# Side-chain swaps in a nanobody against ENY2

The nanobody covers a largely hydrophobic surface, edged with polar side chains, where helices from the two ends of the target chain meet beside an extended N-terminal stretch. The target is the transcription and mRNA export factor ENY2 from Strongyloididae. All structures and changes in binding here are computed, not measured.

Target sequence: MNQLNFKTQEQIKEEYINSGEAEKIKKEVCERLEETGYNDRIRKVCLEYIQKKGINNVSLTELFEDVGKDKRSAIDQNIQNEITKKIREFVENNISQTY

Starting nanobody: QVQLVESGGGSVQAGGSLRLSCVASGDTSSIVYMGWFRQAPGKEREGVAALQVSKGRTYYADSVKGRFTVSLDNAKNTVYLQMNSLKPEDTALYYCAANVFLVGPRGSFSVDVYWGQGTQVTVSA

Numbering is sequential along each chain, with no antibody scheme. Each candidate is made from the running best, initially this nanobody, and compared with it.

## I31L and F101W

What's the likely effect of I31L with F101W? Likely a loss in binding. In the binder, Phe101 of CDR3 lies against target Ile87, Arg88 and Val91, while Ile31 of CDR1 only grazes Arg88. The candidate cannot be placed reliably, so its contacts are unknown, but tryptophan may fit this helical surface less well than phenylalanine.

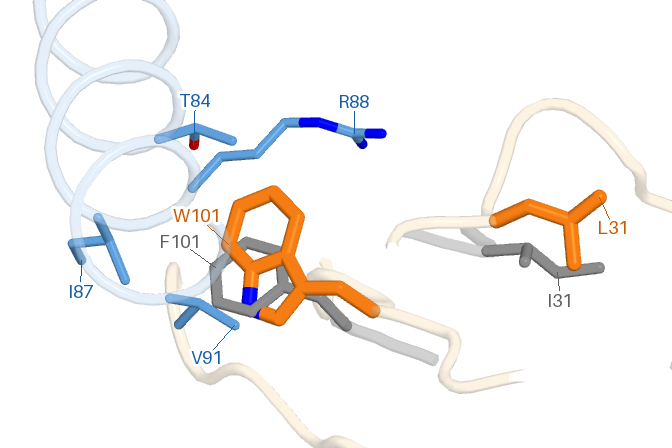
F101W and I31L near target Ile87, Arg88 and Val91, with old side chains gray, new ones orange and target residues blue. Here and below, any dashes link polar atoms that lie close in one sampled model; the text follows the consensus of the predictions, so the two can differ.

## V32W, Y33K and F109Y

What are V32W, Y33K and F109Y likely to do to binding? Likely diminish it greatly. Binder Val32 rests on target Arg88 and Glu92, binder Tyr33 on Phe6, Glu92, Ile95 and Ser96, and binder Phe109 on Ile12, Lys13, Tyr16, Ile87 and Val91. No dependable complex emerges, and the added bulk, charge or hydroxyl could each be responsible.

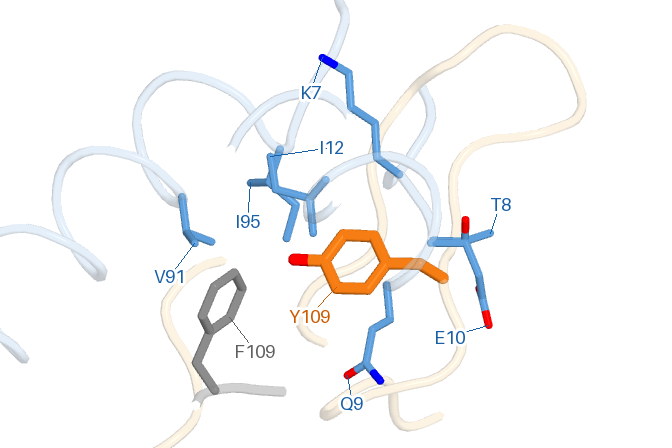
F109Y overlaid on the earlier pose, near target Gln9, Ile12 and Val91.

## V32D and S110L

I need a binder at least as good as the running best. Does V32D with S110L clear that bar? No, it is predicted to fall far short. Binder Ser110 only brushes target Gln9, whereas Val32 lies against target Glu92. The new arrangement is uncertain, but aspartate might repel that glutamate.

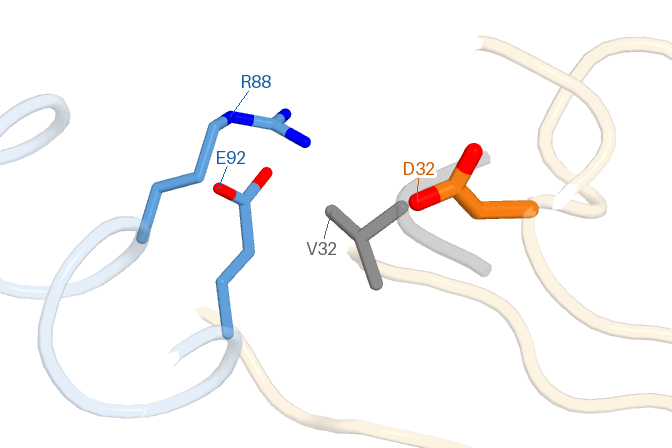
V32D beside target Arg88 and Glu92.

## I31T and F101W

Is the interaction likely to be reinforced by I31T and F101W? No, likely undermined. The binder again lacks a clear position. A similar loss with either leucine or threonine beside target Arg88 casts suspicion on the shared tryptophan, though it is not tested alone.

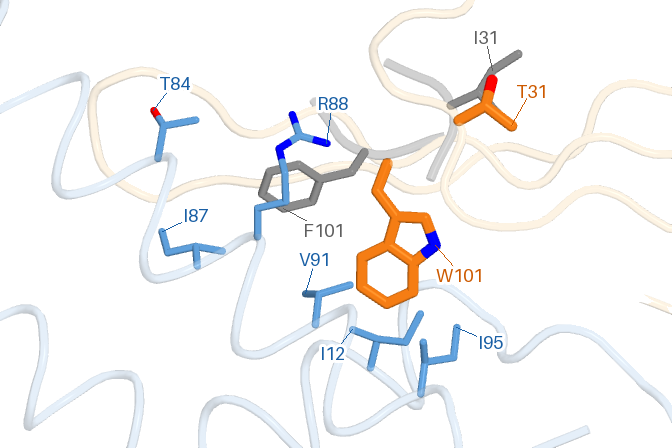
F101W and I31T near target Ile87, Arg88 and Val91.

## F101V and V113P

What's the likely effect of F101V with V113P? Likely a large loss in binding. No trustworthy geometry results. Valine may be too short to cover target Ile87 and Val91, while proline could distort the binder's backbone where Val113 meets target Phe6.

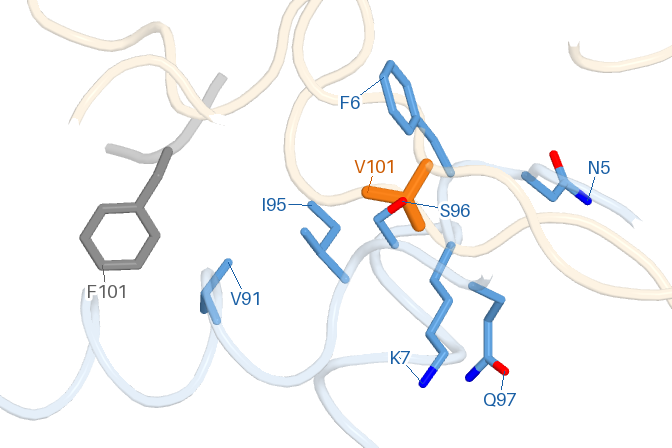
F101V overlaid on the earlier pose, with target Phe6, Val91 and Ile95.

## V32Y, G107I and F109Q

What are V32Y, G107I and F109Q likely to do to binding? Likely diminish it sharply. With the complex unresolved, one plausible cause is polar glutamine replacing the binder ring that bridges the target's helices. Crowding is another, at binder position 32 or where Gly107 skims target Ile83 and Ile87.

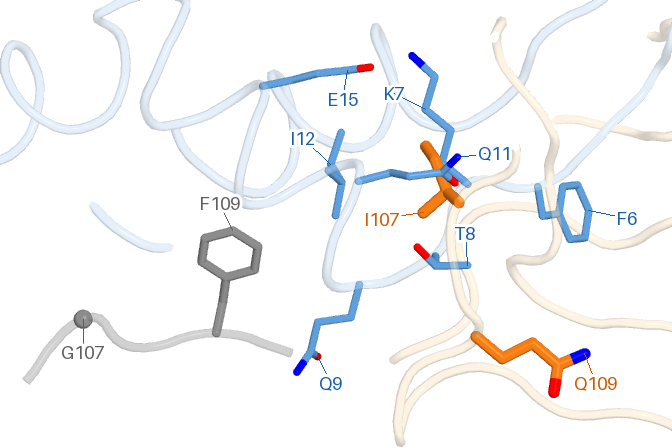
F109Q and G107I overlaid on the earlier pose, near target Phe6, Gln9 and Ile12.

## V111Q

Is the V111Q candidate at least as good as the running best? No, its predicted binding falls far short. Binder Val111 nestles against target Val91 and Ile95, and its backbone hydrogen-bonds to Gln9. This swap alone leaves the binder without a convincing placement, probably because a longer, polar side chain suits that hydrophobic spot poorly.

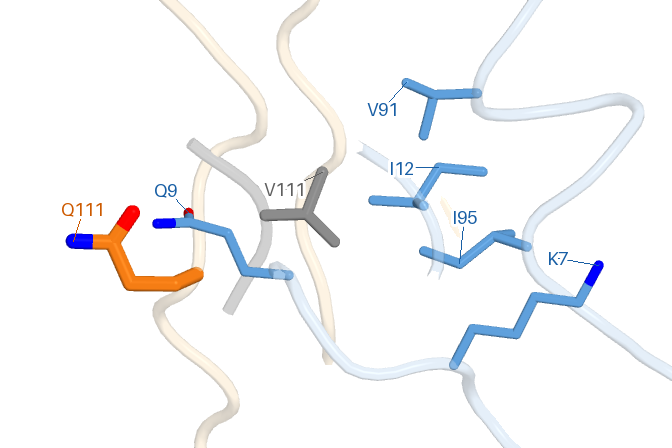
V111Q overlaid on the earlier pose, among target Gln9, Val91 and Ile95.

## S29D and Y59F

Is the interaction likely to be reinforced by S29D and Y59F? Yes, likely reinforced, and this candidate becomes the running best. In CDR2, Phe59 keeps tyrosine's contact with target Thr98, so the hydroxyl seems dispensable. Binder Asp29, like serine, hardly reaches target Arg88, though their opposite charges may attract. Binder Gln52 also gains a hydrogen bond to target Glu92. Neither swap can be credited separately.

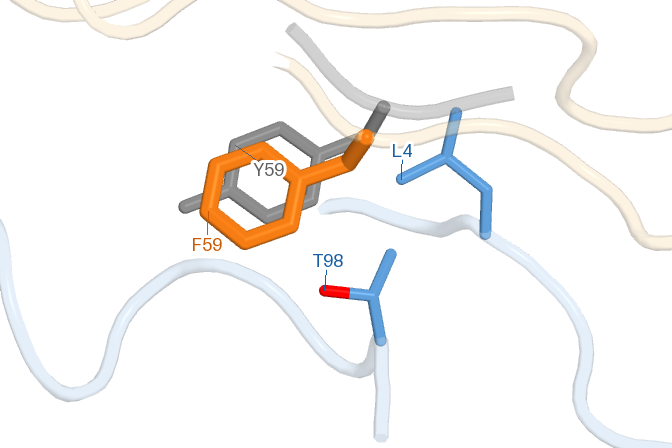
Y59F beside target Leu4 and Thr98.

## V32R, S110T and V111T

What's the likely effect of V32R, S110T and V111T? Likely a large loss in binding. In the running best, Val32 contacts target Glu92, and Val111 contacts target Gln9 and Ile95. The new contacts are uncertain. Arginine may be too long, and Thr111 keeps valine's shape but brings a hydroxyl to a nonpolar contact.

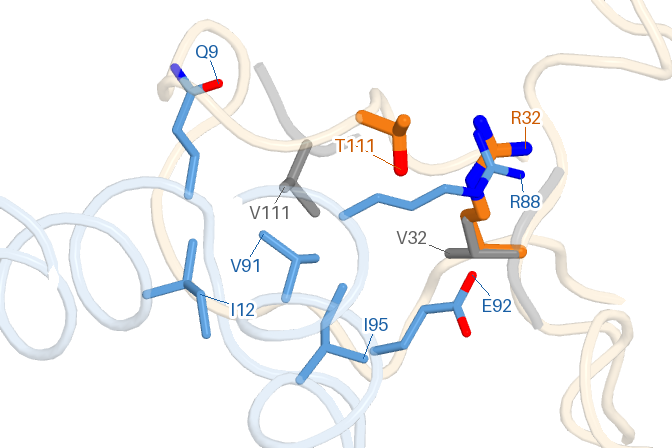
V111T and V32R overlaid on the earlier pose, near target Gln9, Glu92 and Ile95.

## Y33K, F101Y and V111Y

What are Y33K, F101Y and V111Y likely to do to binding? Likely diminish it greatly. The binder loses a ring beside target Phe6, adds a hydroxyl near Val91 and adds bulk near Ile95. Any of these might spoil the packing, and the model is too uncertain to say which.

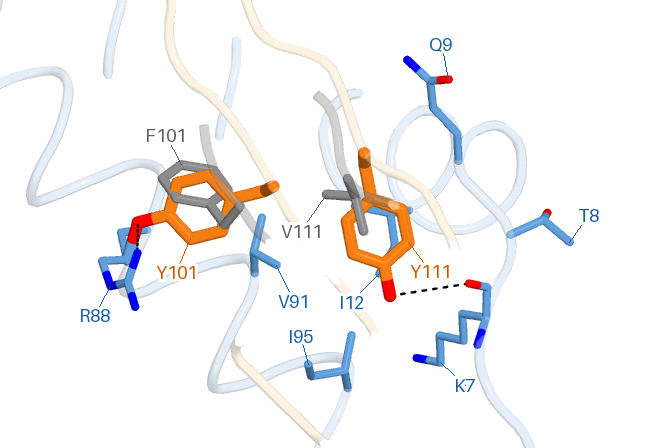
V111Y and F101Y near target Gln9, Arg88, Val91 and Ile95.

## Y33W and F101W

Does the candidate with Y33W and F101W at least match the running best? No, it is expected to fall far short. Both binder positions stay aromatic, yet no reliable fit appears. The loss exceeds those of the earlier F101W candidates, hinting that tryptophan is also awkward beside target Phe6 and Ile95, although the running best has since changed.

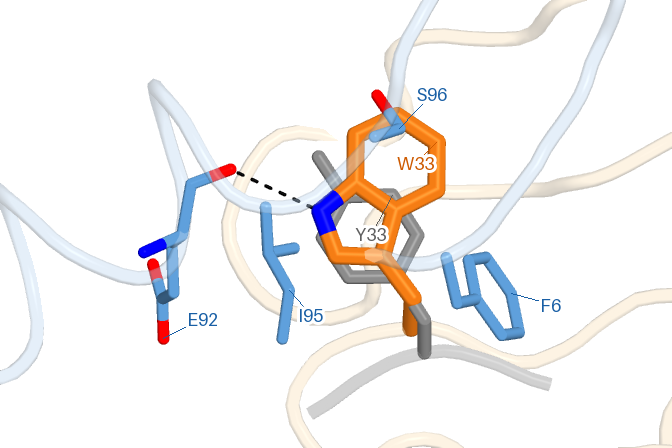
Y33W among target Phe6, Glu92, Ile95 and Ser96.

## F59Q, N99Y and F109M

Is the interaction likely to be reinforced by F59Q, N99Y and F109M? No, likely undermined. Binder Met109 keeps much of phenylalanine's packing but loses target Val91 and the backbone hydrogen bond to Lys13, while binder Val111 loses Ile95. Binder Tyr99 touches target Phe6 and Ile95, as asparagine does.

Binder Gln59 trades target Thr98 for Leu4 and a hydrogen bond to Ser96, and binder Asp62 gains a backbone bond with target Asn2. These gains apparently fail to offset the looser hydrophobic center.

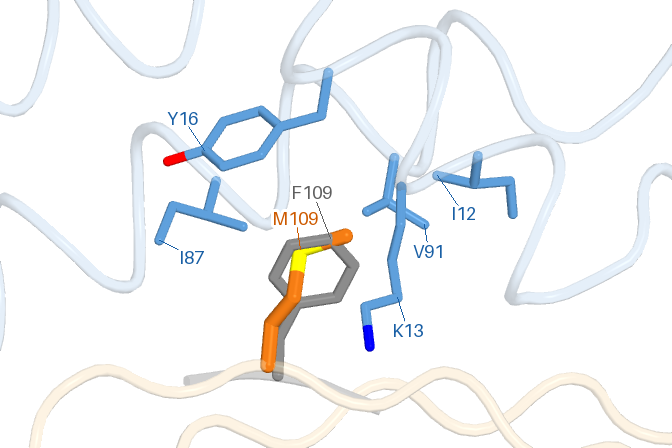
F109M among target Ile12, Lys13, Tyr16, Ile87 and Val91.

## F59Y, F101K and F109E

What's the likely effect of F59Y, F101K and F109E? Likely a large loss in binding. F59Y merely restores the starting residue, so the charges replacing both CDR3 rings are stronger suspects. No firm placement emerges, but burying charges against target Ile87 and Val91 should be costly.

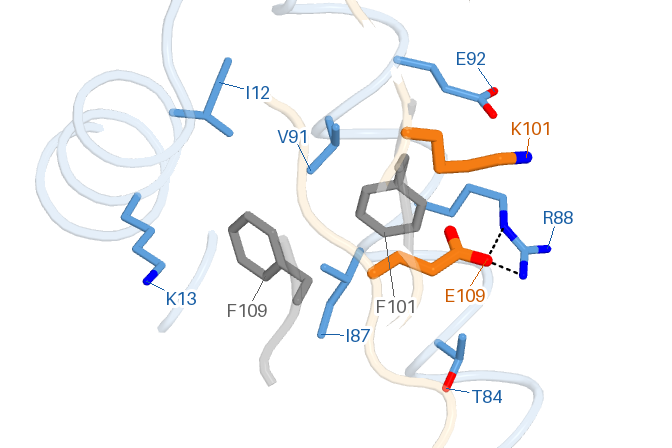
F109E and F101K near target Ile12, Lys13, Ile87 and Val91.

## I31L, R106K and F109R

What are I31L, R106K and F109R likely to do to binding? Likely diminish it severely. The first two are conservative swaps at binder positions with little or no target contact. Although the complex is uncertain, that points toward Arg109, which puts a charge in phenylalanine's hydrophobic seat.

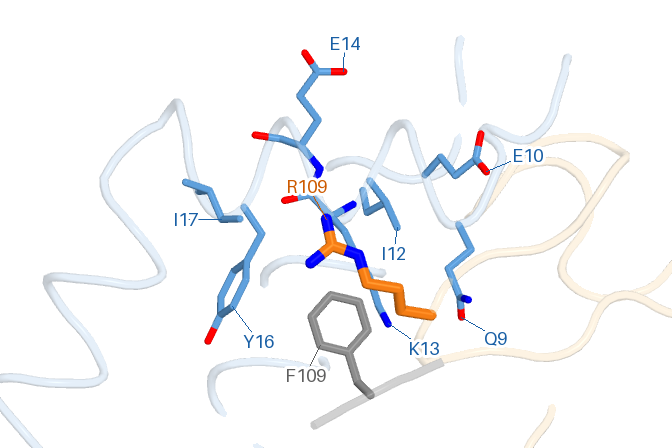
F109R overlaid on the earlier pose, near target Ile12, Lys13 and Tyr16.

## V32R and F59H

Does V32R with F59H clear the bar set by the running best? No, it is predicted to fall far short. Binder Arg32 could in principle pair with target Glu92, but no credible complex supports this. It may instead crowd or repel target Arg88, while binder His59 could weaken the contact with Thr98.

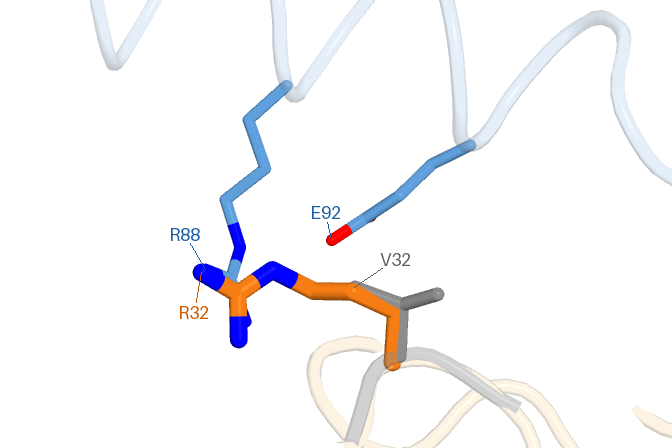
V32R overlaid on the earlier pose, beside target Arg88 and Glu92.

## V32L and R57V

Is the interaction likely to be reinforced by V32L and R57V? No, likely much undermined. Binder Arg57 has no lasting target contact, and the candidate's own contacts are unclear. Even leucine may fit poorly where valine meets target Glu92, though an indirect effect on CDR2 remains possible.

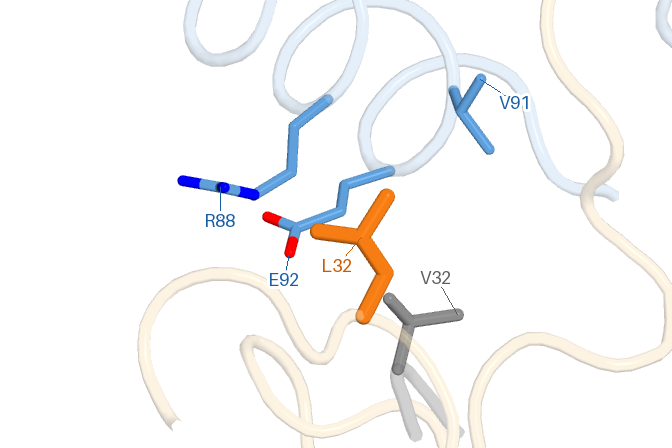
V32L near target Arg88, Val91 and Glu92.

## R106I

What's the likely effect of R106I? Likely a gain in binding, making this the running best. Arg106 in CDR3 has no consistent partner on the target, whereas isoleucine settles against target Ile75 and Ile83. Binder Phe59 also picks up target Leu4. The gain belongs to this single swap and plausibly comes from covering more nonpolar surface.

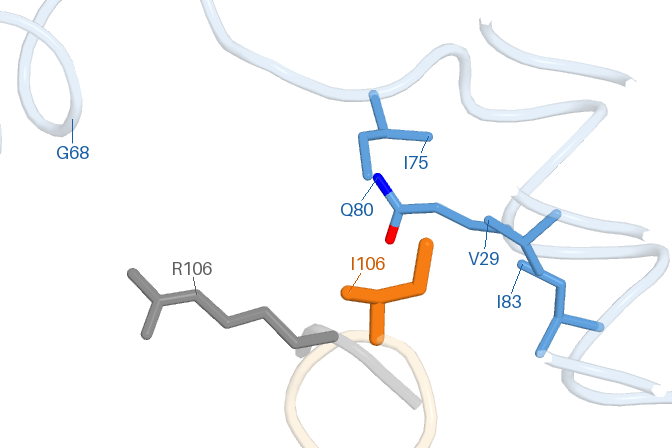
R106I near target Ile75, Gln80 and Ile83.

## T28I, Y33H and V103I

What are T28I, Y33H and V103I likely to do to binding? Likely enhance it, and all three are kept. Binder His33 retains tyrosine's packing against target Phe6, Ile95 and Ser96 and its hydrogen bond to the Glu92 backbone, while adding one to Ser96. Binder Ile103 meets target Thr84 as valine does, and position 28 stays off the interface.

Binder Gln52 and Lys55 gain hydrogen bonds to target Asn93. Gln52 now leans on target Glu92 without bonding to it, and binder Ala50 loses target Phe6. The revised polar network may explain the gain, but no swap is isolated.

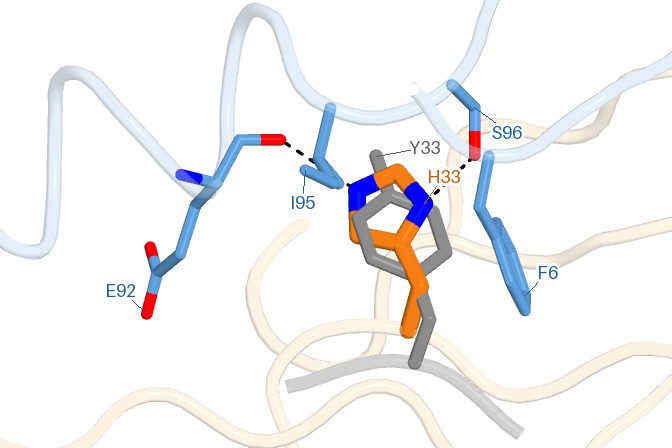
Y33H among target Phe6, Glu92, Ile95 and Ser96.

## T28I, S29D, Y33H, Y59F, V103I and R106I together

The best design overall carries these six swaps. It has a confidently modelled interface and is predicted to bind far better than the start.

Final sequence: QVQLVESGGGSVQAGGSLRLSCVASGDIDSIVHMGWFRQAPGKEREGVAALQVSKGRTFYADSVKGRFTVSLDNAKNTVYLQMNSLKPEDTALYYCAANVFLIGPIGSFSVDVYWGQGTQVTVSA

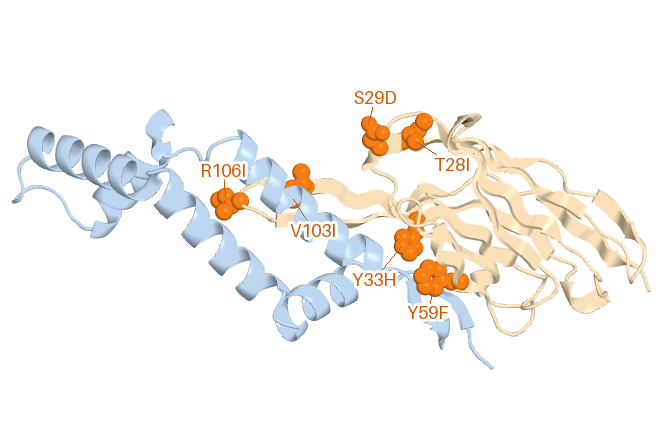
The final complex, with the target pale blue, the binder pale orange and the changed side chains as orange spheres.

What does this target want from a binder? The predictions favor a hydrophobic CDR3, with Phe101 against target Ile87, Arg88 and Val91, Phe109 bridging Tyr16 and Val91, and Val111 beside Ile12 and Ile95. They also favor isoleucine at binder position 106, although its contacts with target Ile75 and Ile83 are not evident in the final model.

Around that center, they favor a binder with compact Val32, a modest hydrogen-bonding ring at 33, and polar Gln52, Ser54 and Lys55 facing target Glu92 and Asn93. Binder Phe59 covers target Leu4, while binder Phe37, Asn99 and Val113 surround target Phe6.

The predictions most directly disfavor glutamine at binder position 111. On the weaker evidence of combined swaps, they also argue against lysine or tryptophan at 33 and against replacing Val32, Phe101 or Phe109, even with similar side chains.